The target is the magnesium transporter MgtE N-terminal domain-containing protein from Hyphomicrobiales.

Target sequence, possibly a single domain: MSSTGDDDRGSDEIAVHDGSDIYAEDGSVRSDFLMHVGAAIADRDTIYLRQHVAGLHASELGDLIEAIQPEQRIALVLLLGKDFDLAALTEVDEGIRLDIVEHLPNEQIAEAIGEMDSDDAVYILEDLDEEDQEEILAKLPFNERVSLRR

Starting minibinder: PRRPPTKKDRDAYRIFLRHVFRIVLVRYGVITLETVRRYFADPARREAFERRLPNFELEAAIEEYLRRYERRSR

Here is the predicted structure of the unmutated complex.
């Protein structure tokens, strides 16, 4: 029996996220992780991306999105589809957020909006022009549309 | 007393706190209200927040961002 198996915490106090450790000691996203994600995007390796990216917390995913190239951002979101946590876009600069949203099908945006917290949904929708807002809202059930209008 | 935050102010606060939460995760291994408050126990870190984000009150900003962080998209 070994003291190395001693639990630091109770079962319900496990970290608020369980994604892979993507940060270097200085807090930046590790360059080897960025290289592997970039390669996976280029190879359309959705297995790798689901395994190592889809499970990231929205905050970590925001850091990753800001660290990769603009064309990689769009490709990543399209490759993951519904496995991409669109709420991560509330964590990034407006320019990055708009660039990604403008390249996504409104159906994908509407599906994600309908499943996220309304505060996050409003935050994303606020940056879109009224035509896109109306199109996306029109794809939602009435109750969700009324809730998000505020 | 400051003007109400603009959308750009809200972007800046989210980016700042995302950066802080990343550091907290690396240093303490977990993000909770306690570990975030531990990070900000250093007055220099509180002062950096106030200087960068004068339109926000630190404790309220932490609680709001943490509340959102704990919710996950499904």
């Amino acid at each position: 029996m070994s003291s190395t198996g001693d639990d630091d915490r109770g079962s319900d106090e496990i970290a608020v996220h369980d994604g892979s450790d993507i940060y270097a000691e200085d807090g930046s996203v590790r360059s080897d992780f960025l290289m592997h994600v970039g390669a996976a995007i280029a190879d359309r390796d959705t297995i790798y991306l689901r395994q190592h990216v889809a499970g990231l917390h929205a905050s970590e995913l925001g850091d990753l999105i800001e660290a990769i190239q603009p064309e990689q951002r769009i490709a990543l979101v399209l490759l993951l589809g519904k496995d991409f946590d669109l709420a991560a876009l509330t964590e990034v600069d407006e320019g990055i957020r708009l660039d990604i949203v403008e390249h996504l099908p409104n159906e994908q945006i509407a599906e994600a909006i309908g499943e996220m917290d309304s505060d996050d949904a409003v935050y994303i929708l606020e940056d879109l022009d009224e035509e896109d807002q109306e199109e996306i809202l029109a794809k939602l059930p009435f109750n969700e549309r009324v809730s998000l209008r505020r | 007393p400051r003007r109400p935050p603009t959308k750009k102010d809200r972007d800046a606060y989210r980016i700042f706190l995302r950066h802080v939460f990343r550091i907290v995760l690396v240093r303490y291994g977990v993000i909770t209200l306690e570990t975030v408050r531990r990070y900000f126990a250093d007055p220099a870190r509180r002062e950096a927040f106030e200087r960068r984000l004068p339109n926000f009150e630190l404790e309220a900003a932490i609680e709001e961002y943490l509340r959102r962080y704990e919710r996950r998209s499904r």

All structures and effects described here came from a prediction model and may not reflect real binding.

## Round 1: D11I

D11, in the binder's first helix, became isoleucine. It had no known partners, since the starting design could not be placed reliably on the target. The replacement was predicted to impair binding. Placement stayed uncertain, so no contact could explain why.

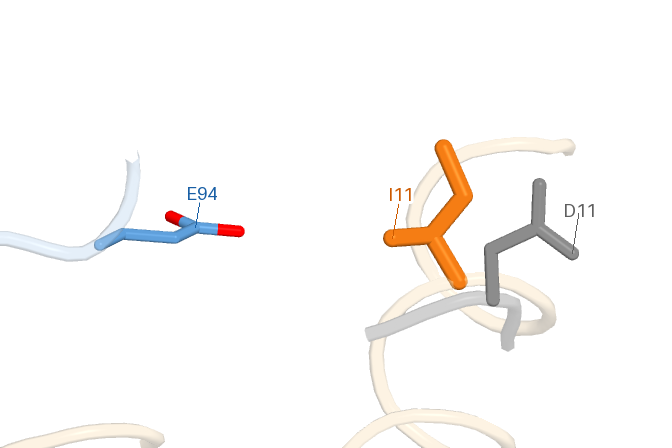
D11I near target E94, with the old binder overlaid on the new pose, the old side chain gray, the new one orange and the target blue. Dashes in these pictures mark polar contacts in a single prediction; the text follows the consensus of the predictions, so the two can differ.

## Round 2: R72Q

In the binder's fourth helix, R72, also without known partners, became a neutral glutamine. Predicted binding was essentially unchanged. The binding mode remained unresolved, and the starting sequence stayed as the working design.

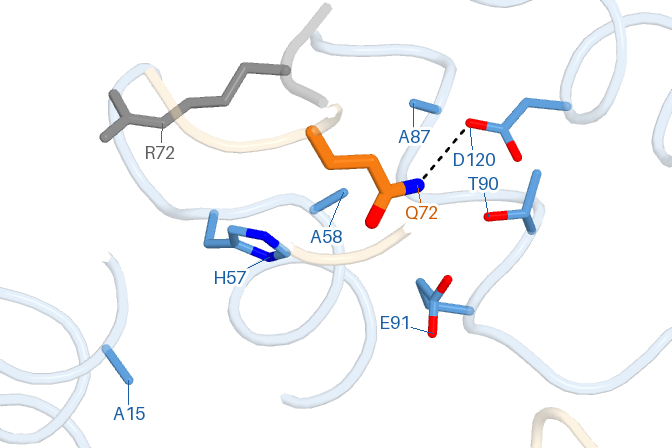
R72Q with target residues including H57, T90, E91 and D120.

## Round 3: E70W

A bulky tryptophan replaced binder E70, another fourth-helix residue whose contacts were unknown. The modelled interaction got weaker. With no trustworthy pose, the cause was unclear.

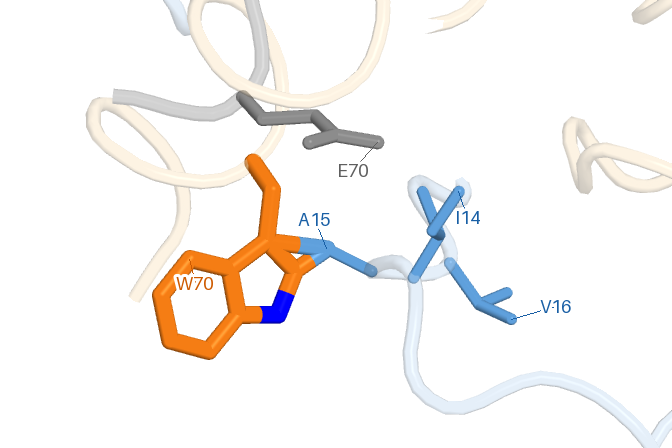
E70W beside target I14, A15 and V16.

## Round 4: Y69S

Next door, binder Y69, likewise without established contacts, shrank to serine. This was predicted to impair binding, and the model still could not settle on a placement.

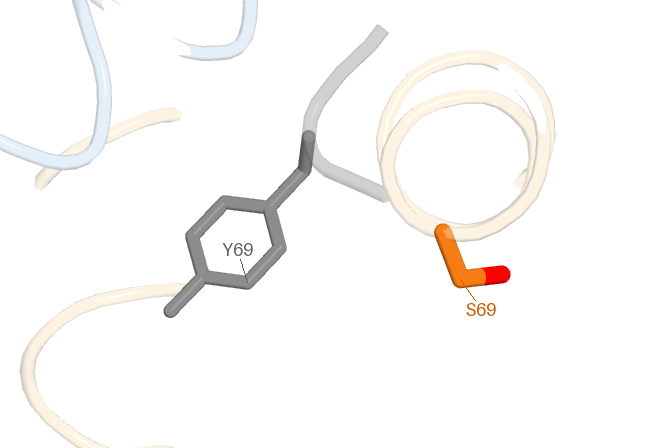
Y69S, with the old binder overlaid on the new pose and no target residue near enough to draw.

## Round 5: I31V and E70Q

Two binder replacements came together: loop residue I31 became valine, and E70 became glutamine. Neither had known partners. The modelled interaction got far stronger, a reliable pose emerged, and this became the working design.

Neither new residue touched the target consistently. Removing a negative charge may have suited this acidic target, or the valine may have helped the binder's fold, but their contributions could not be separated.

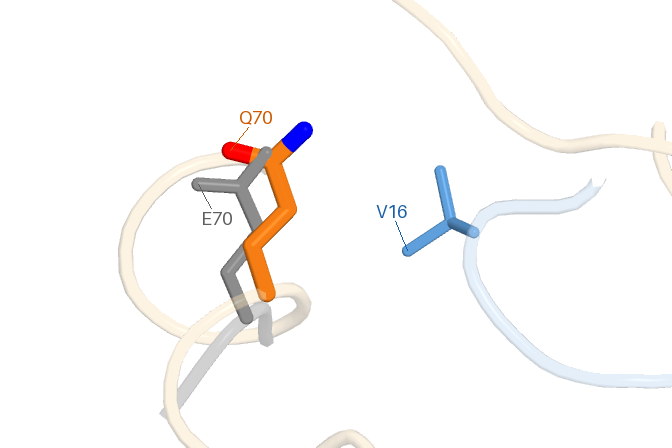
E70Q near target V16.

## Round 6: R18H and R38N

Binder R18, in the first helix, became histidine, while R38, in the second, became asparagine. R18 had lain against target S59, G62, D63 and E91, forming salt bridges with D63 and E66 and a hydrogen bond to the E91 backbone. R38 had no lasting contact.

Together they were predicted to impair binding, and were dropped. H18 hydrogen-bonded to target S59, D63 and E91, but the salt bridges vanished and the pose shifted. Losing that charge was a plausible cause, though R38N may have contributed.

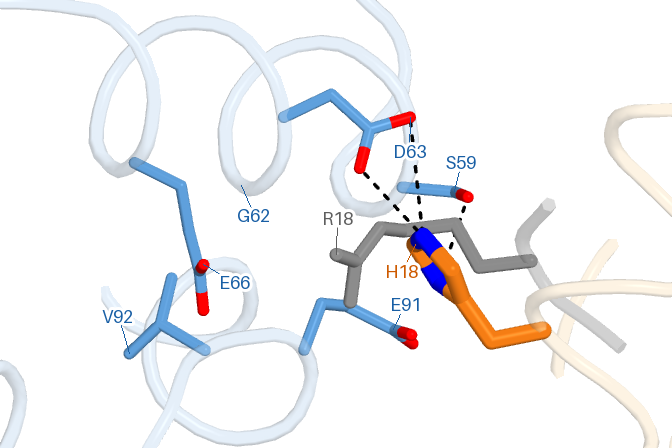
R18H among target S59, G62, D63, E66, E91 and V92.

## Round 7: R10Q

Glutamine replaced first-helix R10, which had rested on target Y123 and formed a salt bridge with E126. The modelled interaction got stronger, and R10Q joined the working design. Q10 kept the Y123 contact without the salt bridge. That bridge was apparently dispensable, although the contacts did not explain the gain.

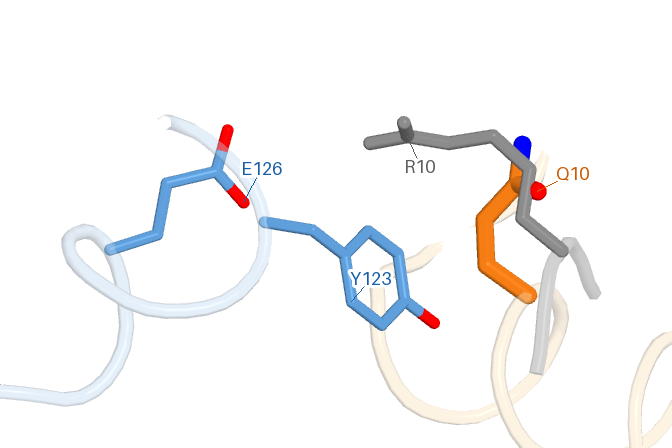
R10Q with target Y123 and E126.

## Round 8: R72Y

Binder R72 became tyrosine. The arginine had touched target H57 and A58, hydrogen-bonded to T90 and formed salt bridges with E91 and D120. A weaker modelled interaction followed, so R72 stayed. The tyrosine added contact with target A87, but offered E91 and D120 hydrogen bonds in place of charge pairing, probably a poorer match for these acids in this pose.

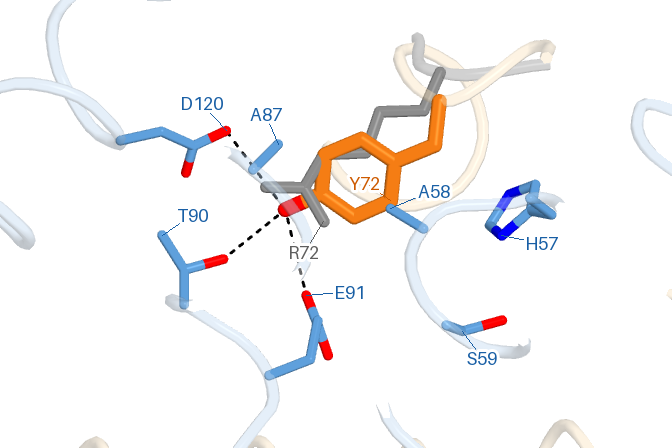
R72Y with target residues including A87, T90, E91 and D120.

## Round 9: D11V

Valine replaced binder D11. In the working design, this aspartate sat against target D93, formed a salt bridge with R97, and hydrogen-bonded to Y123 and the E94 backbone. The replacement was predicted to impair binding severely, and was rejected. The pose became unreliable, presumably because a hydrophobic side chain could not maintain that polar network.

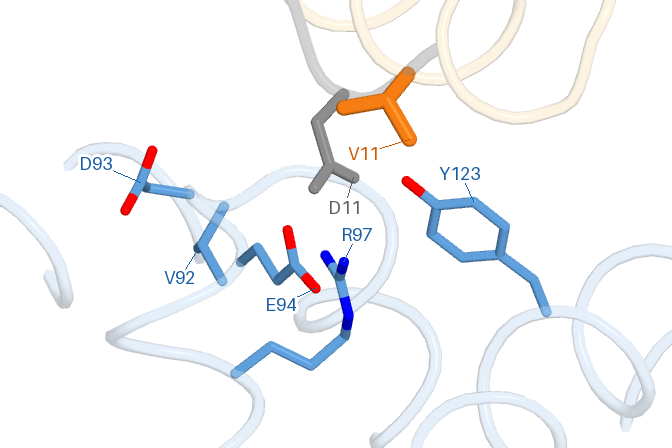
D11V with target V92, D93, E94, R97 and Y123.

## Round 10: R68K

Fourth-helix R68, which only grazed target D119 and D120, became lysine. The modelled interaction got much weaker, and R68 was retained.

K68 actually formed salt bridges with target D117, D119 and D120. Elsewhere, however, binder D11 lost its contacts with target D93 and the E94 backbone, and binder R18 lost a salt bridge to E91. Those losses may have outweighed the local gain.

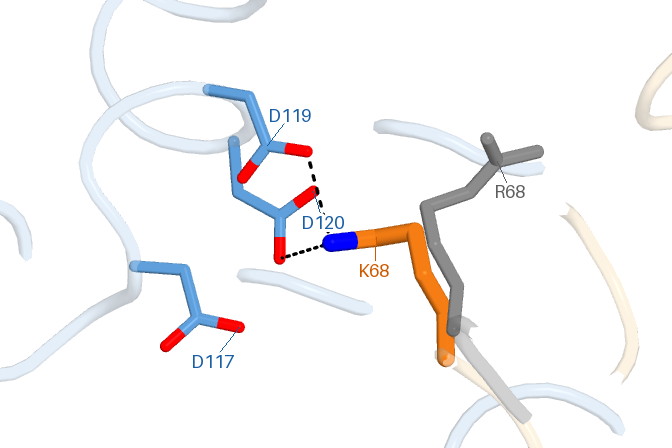
R68K facing target D117, D119 and D120.

## Round 11: R18Y

Binder R18, then forming salt bridges with target D63, E66 and E91, was changed to tyrosine. This was predicted to impair binding greatly, and was discarded. No dependable pose remained. Like the earlier histidine variant, it suggested that this acidic cluster favored a long, positively charged side chain.

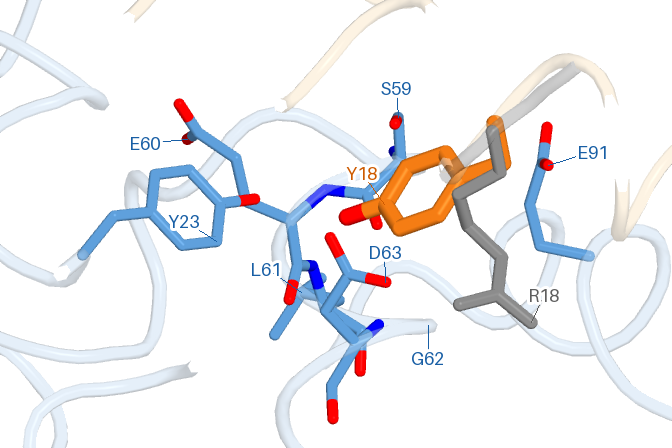
R18Y overlaid on the earlier design's pose, with target residues including S59, D63 and E91.

## Round 12: D11N

Asparagine, similar in shape but uncharged, replaced binder D11, the partner of target D93, E94, R97 and Y123. The modelled interaction got far weaker, so the aspartate stayed. N11 hydrogen-bonded to target Y123 and the backbones of V92 and E94, but lacked the R97 salt bridge. Hydrogen bonds alone seemed unable to substitute for the charge.

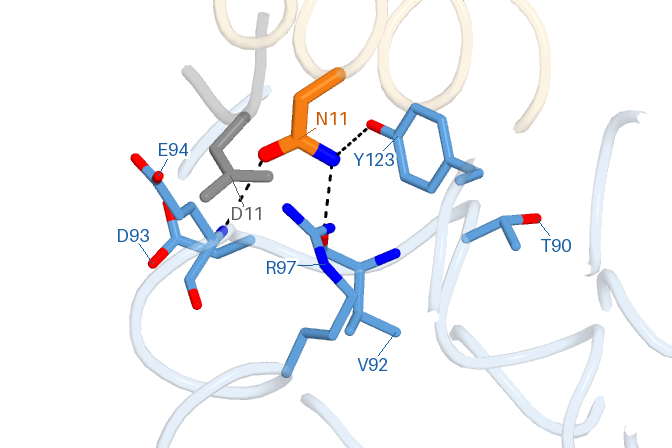
D11N with target residues including V92, E94, R97 and Y123.

## Round 13: D11G

Glycine removed the side chain of binder D11, which had reached target R97 and the E94 backbone. Predicted binding suffered badly, and the working design stood. G11 kept only a hydrogen bond from its own backbone to target Y123. The missing carboxylate was the likely cause, and glycine may also have loosened the helix.

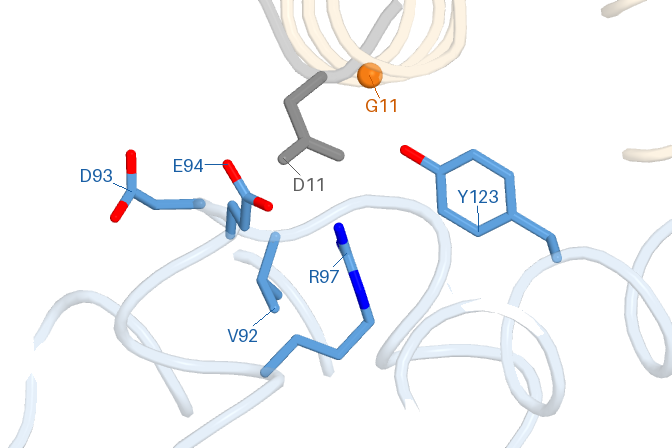
D11G with target V92, D93, E94, R97 and Y123.

## Round 14: Y65I

Fourth-helix Y65, which leaned on target E91 and hydrogen-bonded to it, became isoleucine. The replacement was predicted to impair binding sharply, and was not kept. I65 made no persistent contact, the pose shifted, and binder D11 and I15 lost touch with target D93. A short, nonpolar side chain probably had no way to engage E91.

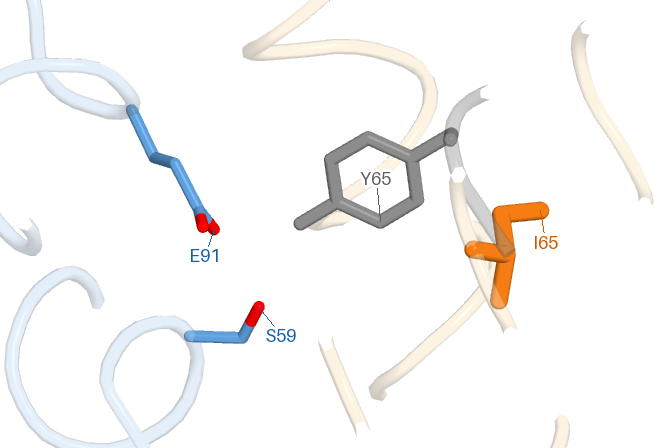
Y65I near target S59 and E91.

## Round 15: D11Q

Glutamine was tried in place of binder D11, the residue linking target E94, R97 and Y123. The modelled interaction again got far weaker, so D11 remained. The binder could no longer be placed reliably. Like every other replacement here, glutamine lacked the negative charge that R97 appeared to favor.

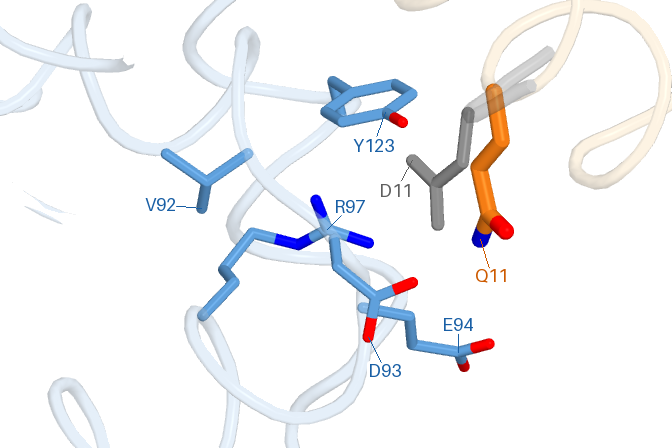
D11Q with target V92, D93, E94, R97 and Y123.

## Round 16: K7V

Valine replaced first-helix K7. Despite lying near the like-charged target R97, the lysine had formed salt bridges with E126 and D127, rested on Y123 and hydrogen-bonded to its backbone. A large drop in predicted binding ruled the replacement out. The pose became uncertain, plausibly because valine had neither the reach nor the charge for those acids.

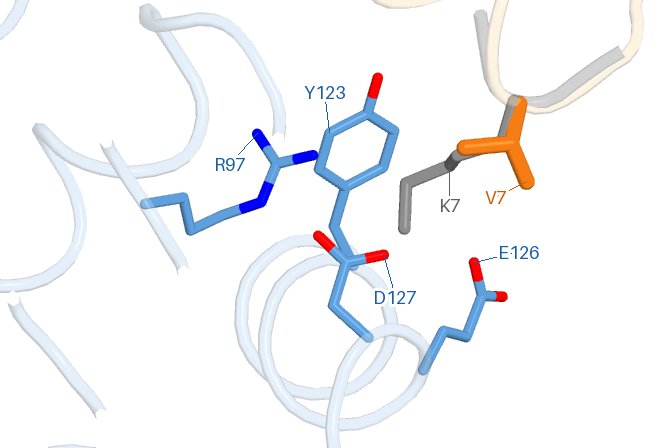
K7V overlaid on the earlier design's pose, with target R97, Y123, E126 and D127.

## Round 17: S73T

Binder S73, a loop residue that just brushed target H57, became threonine. The modelled interaction stayed about the same, and serine was retained. T73 made glancing contact with target A15, V16, H17 and H57, apparently too light to matter.

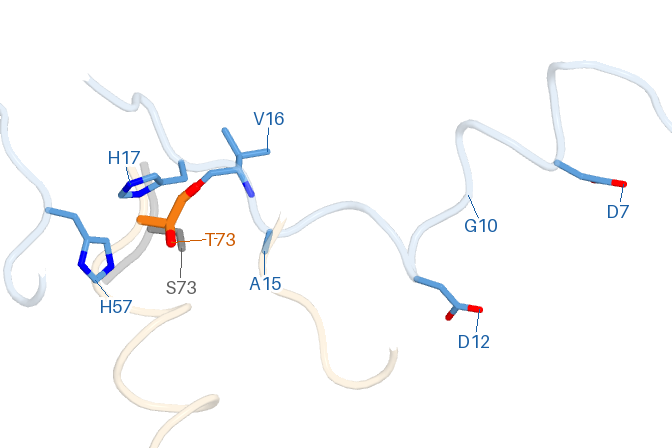
S73T with target residues including A15, V16, H17 and H57.

## Round 18: R22K

First-helix R22 became lysine. The arginine had lain against target Y23 and D63, with a salt bridge to D63 and a hydrogen bond to the G27 backbone. The replacement was predicted to impair binding heavily, and was set aside.

K22 kept both polar interactions, so local contacts explained little. Elsewhere, binder D11, R18 and L25 lost interactions with target D93, E91 and S20, respectively, hinting that arginine helped seat the whole helix.

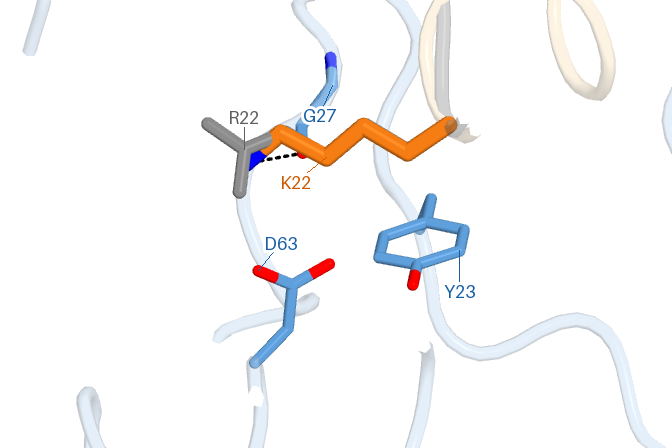
R22K with target Y23, G27 and D63, the old binder overlaid on the new pose.

## Round 19: Y65K

Lysine replaced binder Y65, which had touched and hydrogen-bonded to target E91. This was predicted to improve binding, and it entered the working design. K65 formed a salt bridge with E91, while binder I15 gained contact with target V92 and binder H19 hydrogen-bonded to E66. Taken with the isoleucine result, this suggested that a polar tip reaching E91 mattered, and that a positive one suited it best.

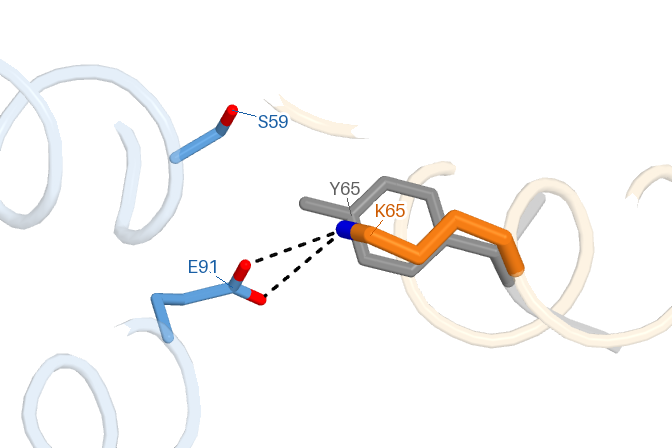
Y65K near target S59 and E91.

## What the predictions favor

The best design carried R10Q, I31V, Y65K and E70Q. It had a confidently modelled interface and far stronger predicted binding than the start.

Final sequence: PRRPPTKKDQDAYRIFLRHVFRIVLVRYGVVTLETVRRYFADPARREAFERRLPNFELEAAIEEKLRRYQRRSR

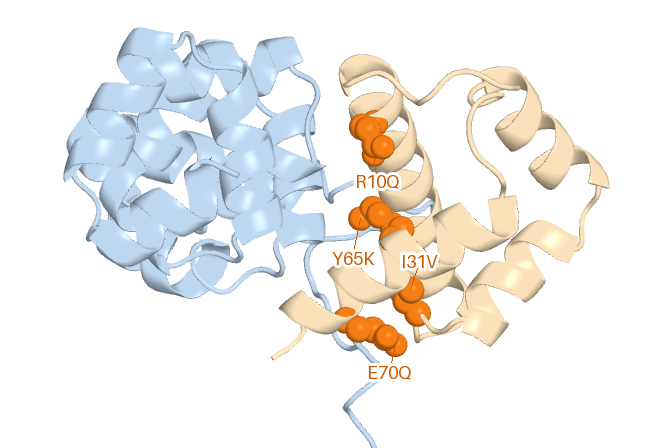
The final complex, with the target pale blue, the binder pale orange and side chains that differ from the start as orange spheres.

The predictions favored a binder that met this acidic surface with long, positive side chains from its first and fourth helices. On the first, K7 paired with target E126 and D127, R18 with D63, E66 and E91, and R22 with D63. On the fourth, K65 paired with target E91, R72 with E91 and D120, R68 with D120, and the untested R71 with D117, D119 and D120. The key exception was binder position 11, where aspartate, facing target R97, beat every alternative tried.

Other binder residues filled out the interface: Q10 and R14 against target Y123, I15 against V92 and D93, L25 and V26 against Y23, and Y69 against H57 and S59. Position 10 did better with glutamine than arginine, so positive charge was not favored everywhere.

The predictions argued against removing the charge at binder position 11, putting short hydrophobic residues at 7 or 65, and using tyrosine at 18 or 72. They also disfavored trading arginine for lysine at 22 or 68, where keeping the charge was not enough to preserve the modelled interaction.